# Mutants of a minibinder against a Chloroflexota metal-sensitive transcriptional regulator

The target was a metal-sensitive transcriptional regulator from a Chloroflexota bacterium.

Target sequence: MQTDKKDALNRLATIEGHIRAIRKMVDDDQYCVDVLKQTYAVERALQRFESTILEGHLRSCVPEGFKAGRDAEMIHELAELFELSRK

Starting binder: DEDEEEDEEEELNKAMIFIQIAVYEAGASADELIRELAREGIPSSRVEALIARALEKILSDLEEAGADTPKARRFKRRLRRVLREVERRRARRR

Co-folded model of the target and the binder:
């Protein structure tokens, strides 16, 4: 995760700032629909962050598993991730 | 559009996950992969292209990592066989 670490942290920092802005909107009694639109934007940002983490792991875990004799274990991990993504 | 590109990337990642499981554990054929991904909601117009892209990416990752144990070579052979069948199906549709 060397080159992706900076991108992952930048995405988290943006999400943190967005949540702080939402908190201020609530504190300022802003219209509820406007607050909800911002919370949905945070959900999408989290989904993008999750995809970044998943892609980095997906690209390496099975190939390295074959090299280490842990291929079956890595495939079972993918099965767990697949079931998680279905829900 | 950024949202469409990220949705396509997520779709590819899910296909890669499913394909690796199905081929590794069950030796799934191209027909089986097509049926299962269509059941997951992938439109039939895109499913063969998606499978081909996913297989190419899986194979590329295995080669770049130097995964060359006997089990890895067998897995790559299975993946290549499925890719050839998918490409033959795509050629007949053109």

All structures were computed, and every effect on binding reflects a prediction model's scoring of the interface rather than a measurement.

## E6W and Y24G

This helix 1 mutant was far inferior to the starting design by the score. W6 lay against target Q47 and R48 but could not keep the R48 salt bridge. Glycine removed Y24's packing against target F66, D71, A72 and I75, and its hydrogen bonds to D71 and the A72 backbone. Either loss may have mattered, and the start remained the working design.

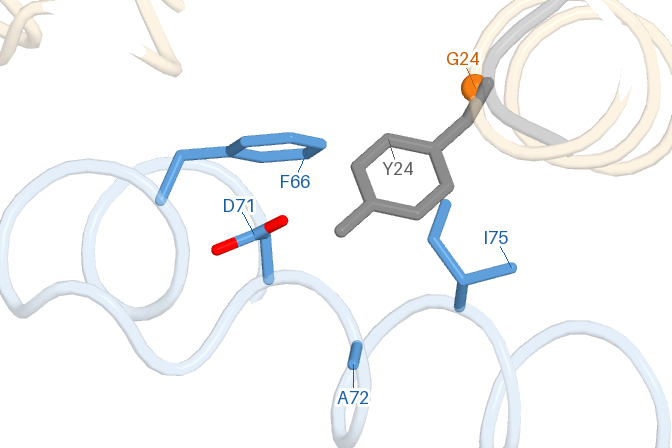
Y24G beside target F66, D71, A72 and I75, with the old side chain gray, the new one orange and target residues blue. In every panel, a dashed line is a polar contact in that particular model; a bond that most other predictions lack is treated as absent in the text.

## T69Q and A72G

These mutations were predicted to be strongly deleterious. Binder T69, in a loop, had grazed target F66 and K67, while binder A72 in helix 4 had rested on F66. The mutant could not be placed reliably, leaving its contacts unknown. Glycine may have removed useful packing or loosened the helix.

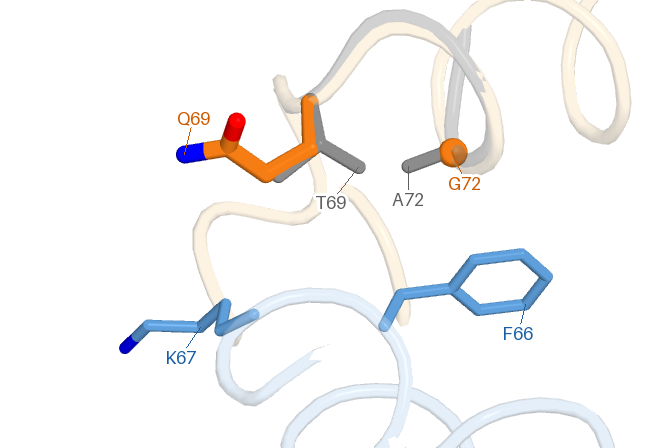
T69Q and A72G overlaid on the earlier pose, with target F66 and K67.

## A67S and T69I

This loop mutant was far inferior by the score. Binder A67 and T69 had only brushed target F66 and K67, with A67 also near P63. No reliable binding arrangement emerged, and such light contacts did not explain why.

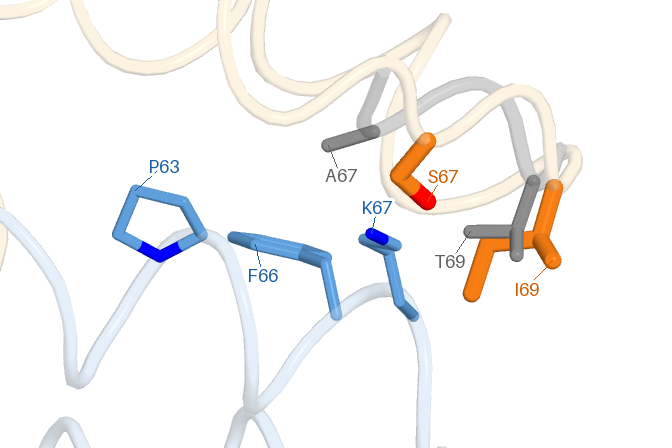
A67S and T69I overlaid on the earlier pose, with target P63, F66 and K67.

## Q20V and I21Y

Together, these helix 1 mutations were predicted to be deleterious. V20 kept the contact with target L78 and added V62, while Y21 kept A79 but exchanged L78 for I75. Binder Y24 lost its packing and hydrogen bond with target A72, suggesting that the bulky ring at 21 disturbed the local fit.

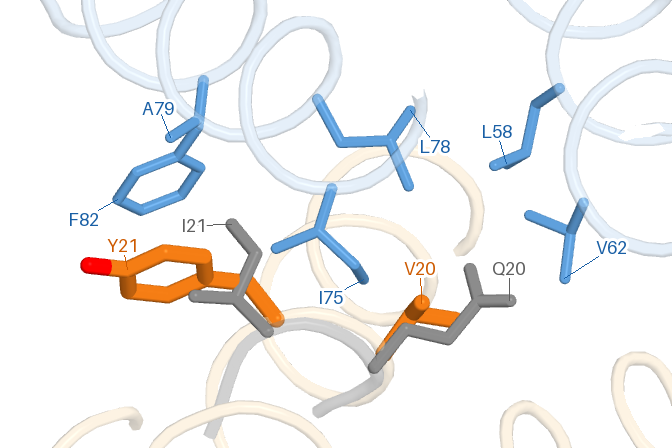
Q20V and I21Y with target L58, V62, I75, L78, A79 and F82.

## E6D and A65Q

The mutant was superior by the score and became the working design. The shorter D6 preserved the salt bridge to target R48. In helix 3, Q65 kept its backbone hydrogen bond to target K67 and added packing against P63. Binder N13 also gained contacts with target S51 and L54, although binder D61 lost its salt bridge to target R59.

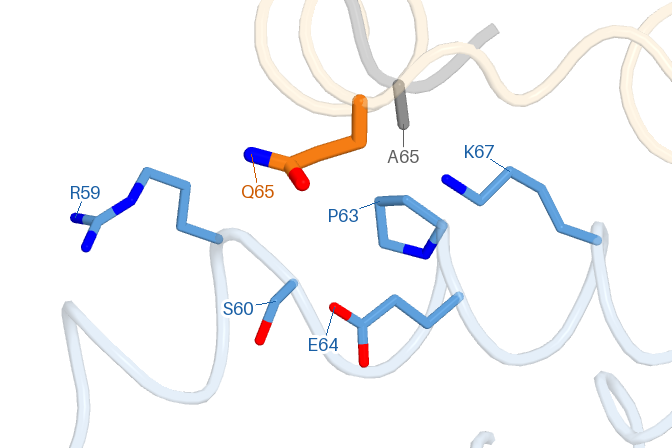
A65Q with target R59, S60, P63, E64 and K67.

## F18Y and Y24T

A strongly deleterious effect was predicted for this helix 1 pair. Y18 still lay against target F82, but T24 retained only target I75, losing the tyrosine's other packing and its hydrogen bonds. As with glycine, a small residue at 24 seemed unable to span this site.

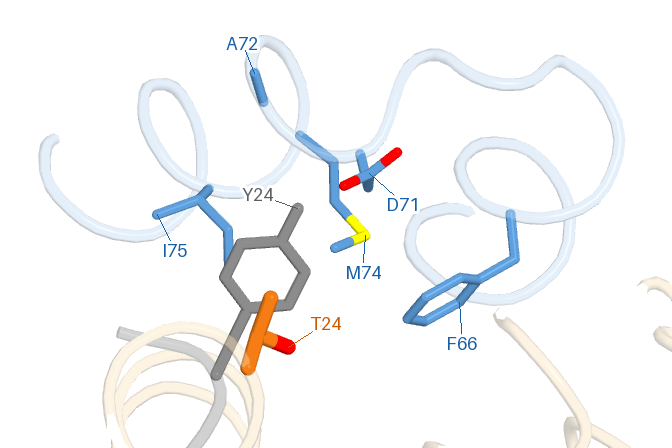
Y24T with target F66, D71, A72, M74 and I75.

## N13Q, D61E and T69S

By the score, this mutant was inferior to the working design. Q13 in helix 1 added packing and a hydrogen bond with target S51, and E61 in helix 3 formed a salt bridge with target R59. Loop residue S69 only grazed target F66. Binder K57 lost a salt bridge to target E55, and binder A67 left target P63, but the contacts gave no clear explanation.

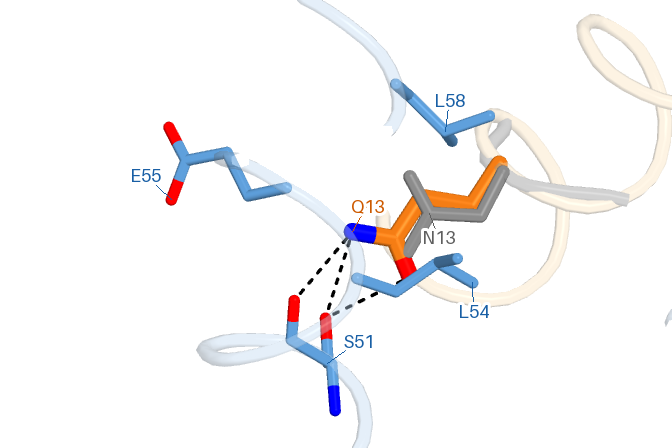
N13Q with target S51, L54, E55 and L58.

## Q20Y and D61N

These mutations were predicted to be beneficial and were carried forward. Whereas Q20 had rested only on target L78, Y20 spread across L58, V62, F66, I75 and L78, a hydrophobic patch well suited to an aromatic ring. N61 stayed against target R59 and added a hydrogen bond to the target L58 backbone. The broader packing was a plausible source of the gain.

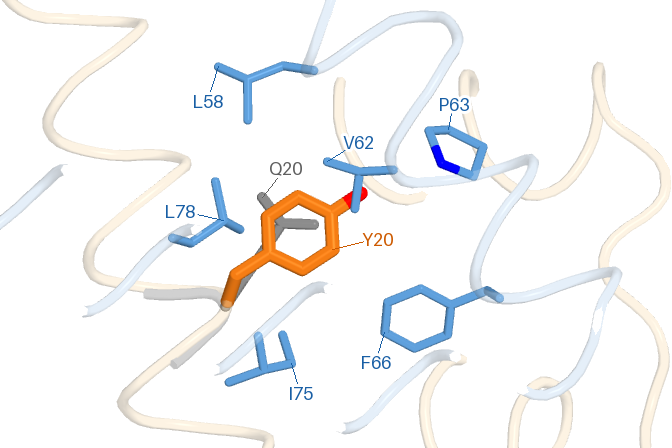
Q20Y with target L58, V62, P63, F66, I75 and L78.

## Y20A and Q65A

The double alanine mutant was inferior by the score. A20 hardly reached target I75 and L78, vacating the patch that tyrosine had covered. A65 kept target P63, lost E64 and regained a backbone hydrogen bond to K67. Binder L62 also left target F66, consistent with looser hydrophobic packing.

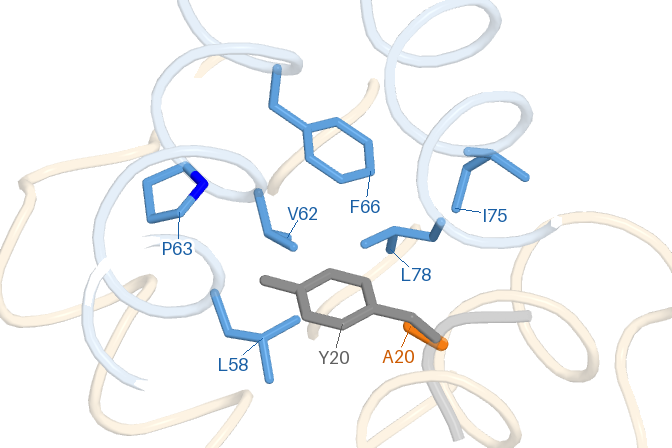
Y20A with target L58, V62, P63, F66, I75 and L78.

## E10R, N13L and I21V

This helix 1 mutant was superior by the score and replaced the working design. R10 packed against target Q47, which glutamate had only skimmed. L13 gave up a hydrogen bond to the target S51 backbone but lay across S51, L54, E55 and L58, where a nonpolar side chain probably suited the leucines. The smaller V21 kept target L78 and A79 but lost F82.

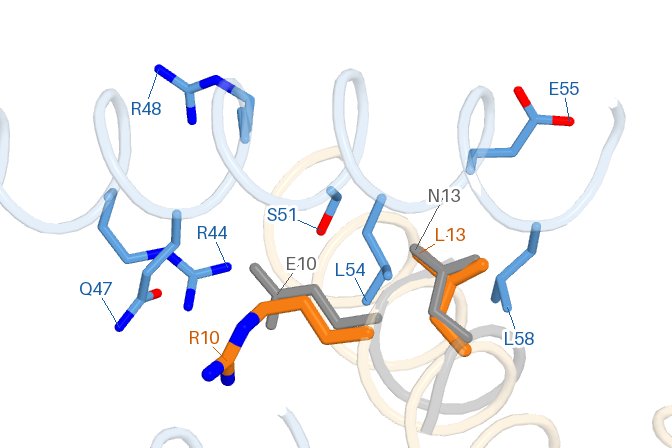
N13L and E10R with target R44, Q47, R48, S51, L54, E55 and L58.

## I17F and Y24M

These helix 1 substitutions were predicted to be strongly deleterious. F17 kept target L58, L78 and F82 but traded L54 for L81. M24 packed against target F66, D71, M74 and I75 without the tyrosine's hydrogen bonds. Binder L13 also lost target L54, and binder Y20 lost target F66 and I75, suggesting that hydrophobic character alone did not preserve the fit.

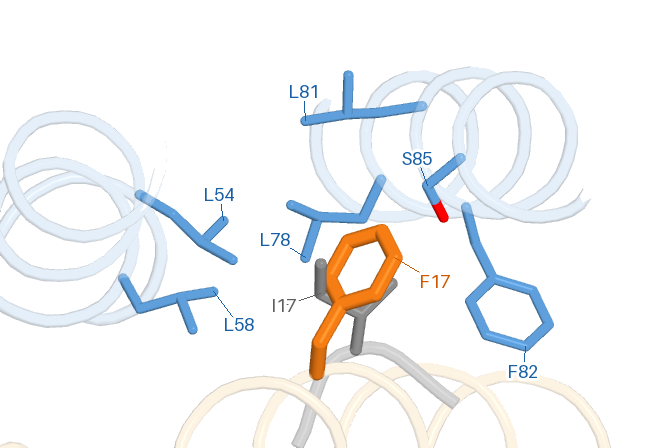
I17F with target L54, L58, L78, L81, F82 and S85.

## D6W, L13H and A72W

The predicted effect of this combination was deleterious. W6 touched target R48 and S51 but forfeited the salt bridge. H13 kept leucine's packing partners and added a hydrogen bond to target E55, while binder W72 still met target F66. The lost charge pair or the greater polarity at 13 may have been responsible.

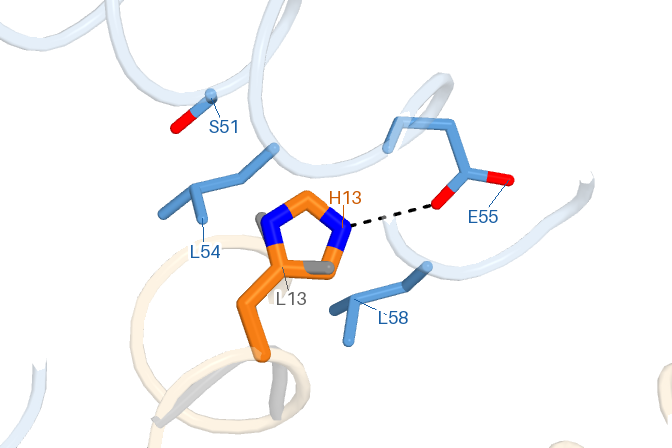
L13H with target S51, L54, E55 and L58.

## L13D, I17S and F18I

This helix 1 mutant was inferior by the score. D13 hydrogen-bonded to target S51 but placed a negative charge beside target L54, E55 and L58. S17 lost target F82 and scarcely reached the leucines that isoleucine had covered, whereas I18 kept F82. Polar residues probably suited this largely hydrophobic surface poorly.

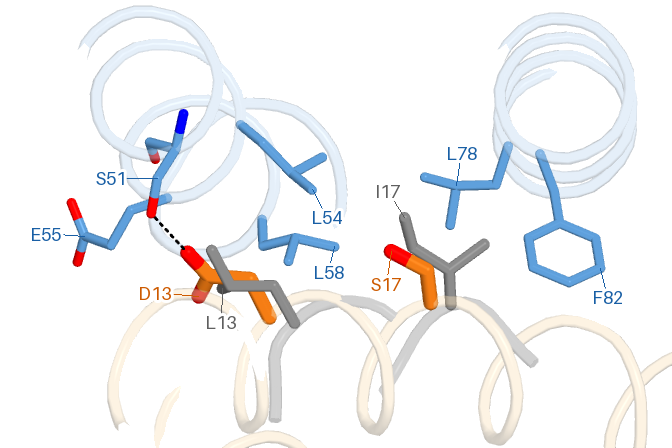
L13D and I17S with target S51, L54, E55, L58, L78 and F82.

## E40S and Q65E

The pair was predicted to be neutral and was not retained. S40 in helix 2 lost the salt bridge to target R86. E65 kept target P63 and added E64 and K67, at the price of a like charge near E64. These interactions either mattered little or offset one another.

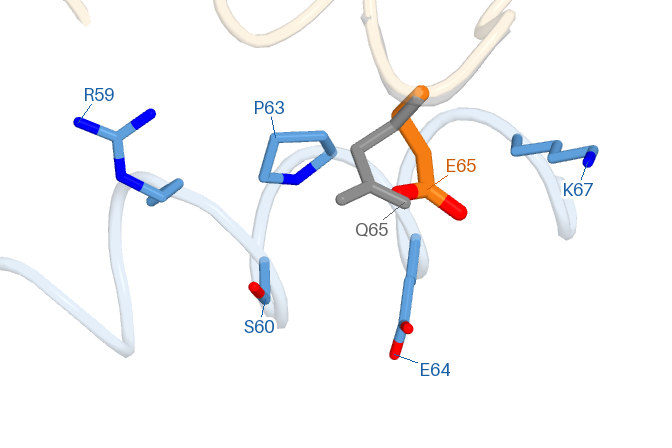
Q65E with target R59, S60, P63, E64 and K67.

## N61S and K71E

By the score, this mutant was comparable to the working design, which was kept. S61 stayed against target R59 but lost the hydrogen bond to the L58 backbone. In helix 4, binder E71 lost the salt bridge to target D71 and made little contact. Neither polar interaction appeared essential.

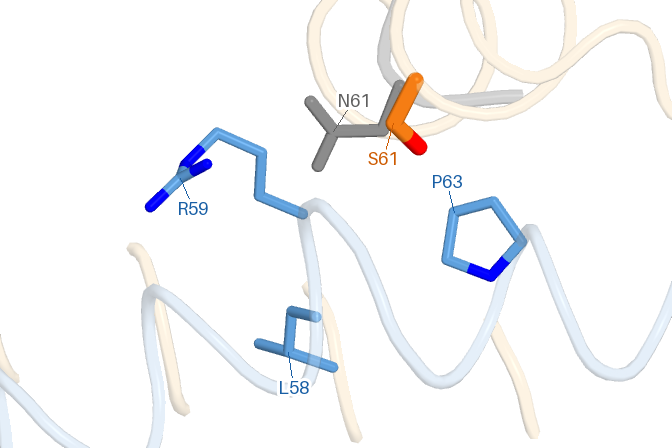
N61S with target L58, R59 and P63.

## R10V and Y20A

The mutant was far inferior by the score. V10 lost target Q47 and only grazed S51, and A20 again vacated the hydrophobic patch. As before, binder L62 left target F66 and binder N61 lost its hydrogen bond. The larger penalty than with Y20A and Q65A hinted that R10 contributed, although the backgrounds differed.

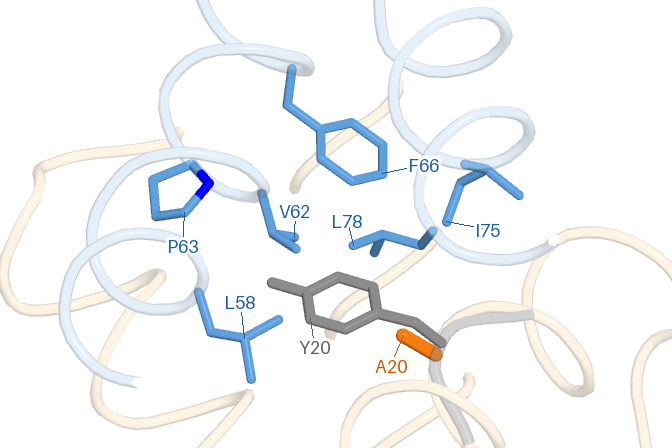
Y20A with target L58, V62, P63, F66, I75 and L78.

## Final design and target preferences

The best design carried E6D, E10R, N13L, Q20Y, I21V, D61N and A65Q. It was far superior to the start by the score, and its interface was predicted with confidence.

Final binder: DEDEEDDEERELLKAMIFIYVAVYEAGASADELIRELAREGIPSSRVEALIARALEKILSNLEEQGADTPKARRFKRRLRRVLREVERRRARRR

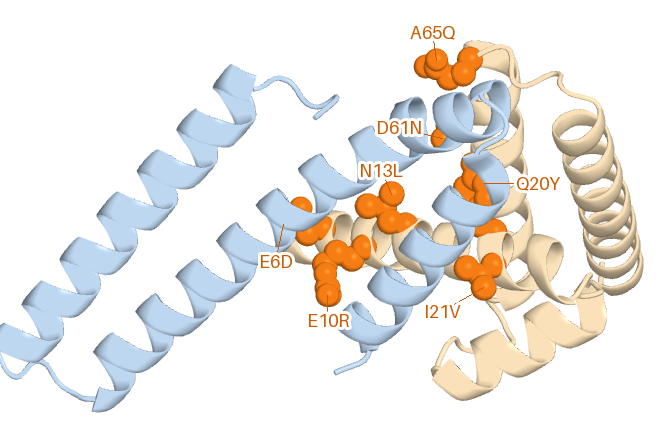
The final complex, with the target pale blue, the binder pale orange and side chains differing from the start as orange spheres.

No mutation was tested alone, so preferences at individual positions remained inferences. The predictions favored a hydrophobic face on binder helix 1: leucine at 13 and isoleucine at 17 against target L54 and L58, phenylalanine at 18 on F82, and a compact aliphatic residue at 21 on L78 and A79. They favored tyrosine at 20, covering the patch from target L58 to L78, and at 24, combining packing on target F66 and I75 with hydrogen bonds to D71 and A72. An acid at binder position 6 paired with target R48, and arginine at 10 reached target Q47.

The predictions disfavored mutants that replaced Y24, shrank residue 20, changed I17, swapped L13 for a polar residue, or placed a bulky ring at 6 or 21. Changes to binder A67, T69 and A72 near target F66 also appeared only in inferior mutants. By contrast, the salt bridges to target R86 and D71 were each lost with little predicted cost.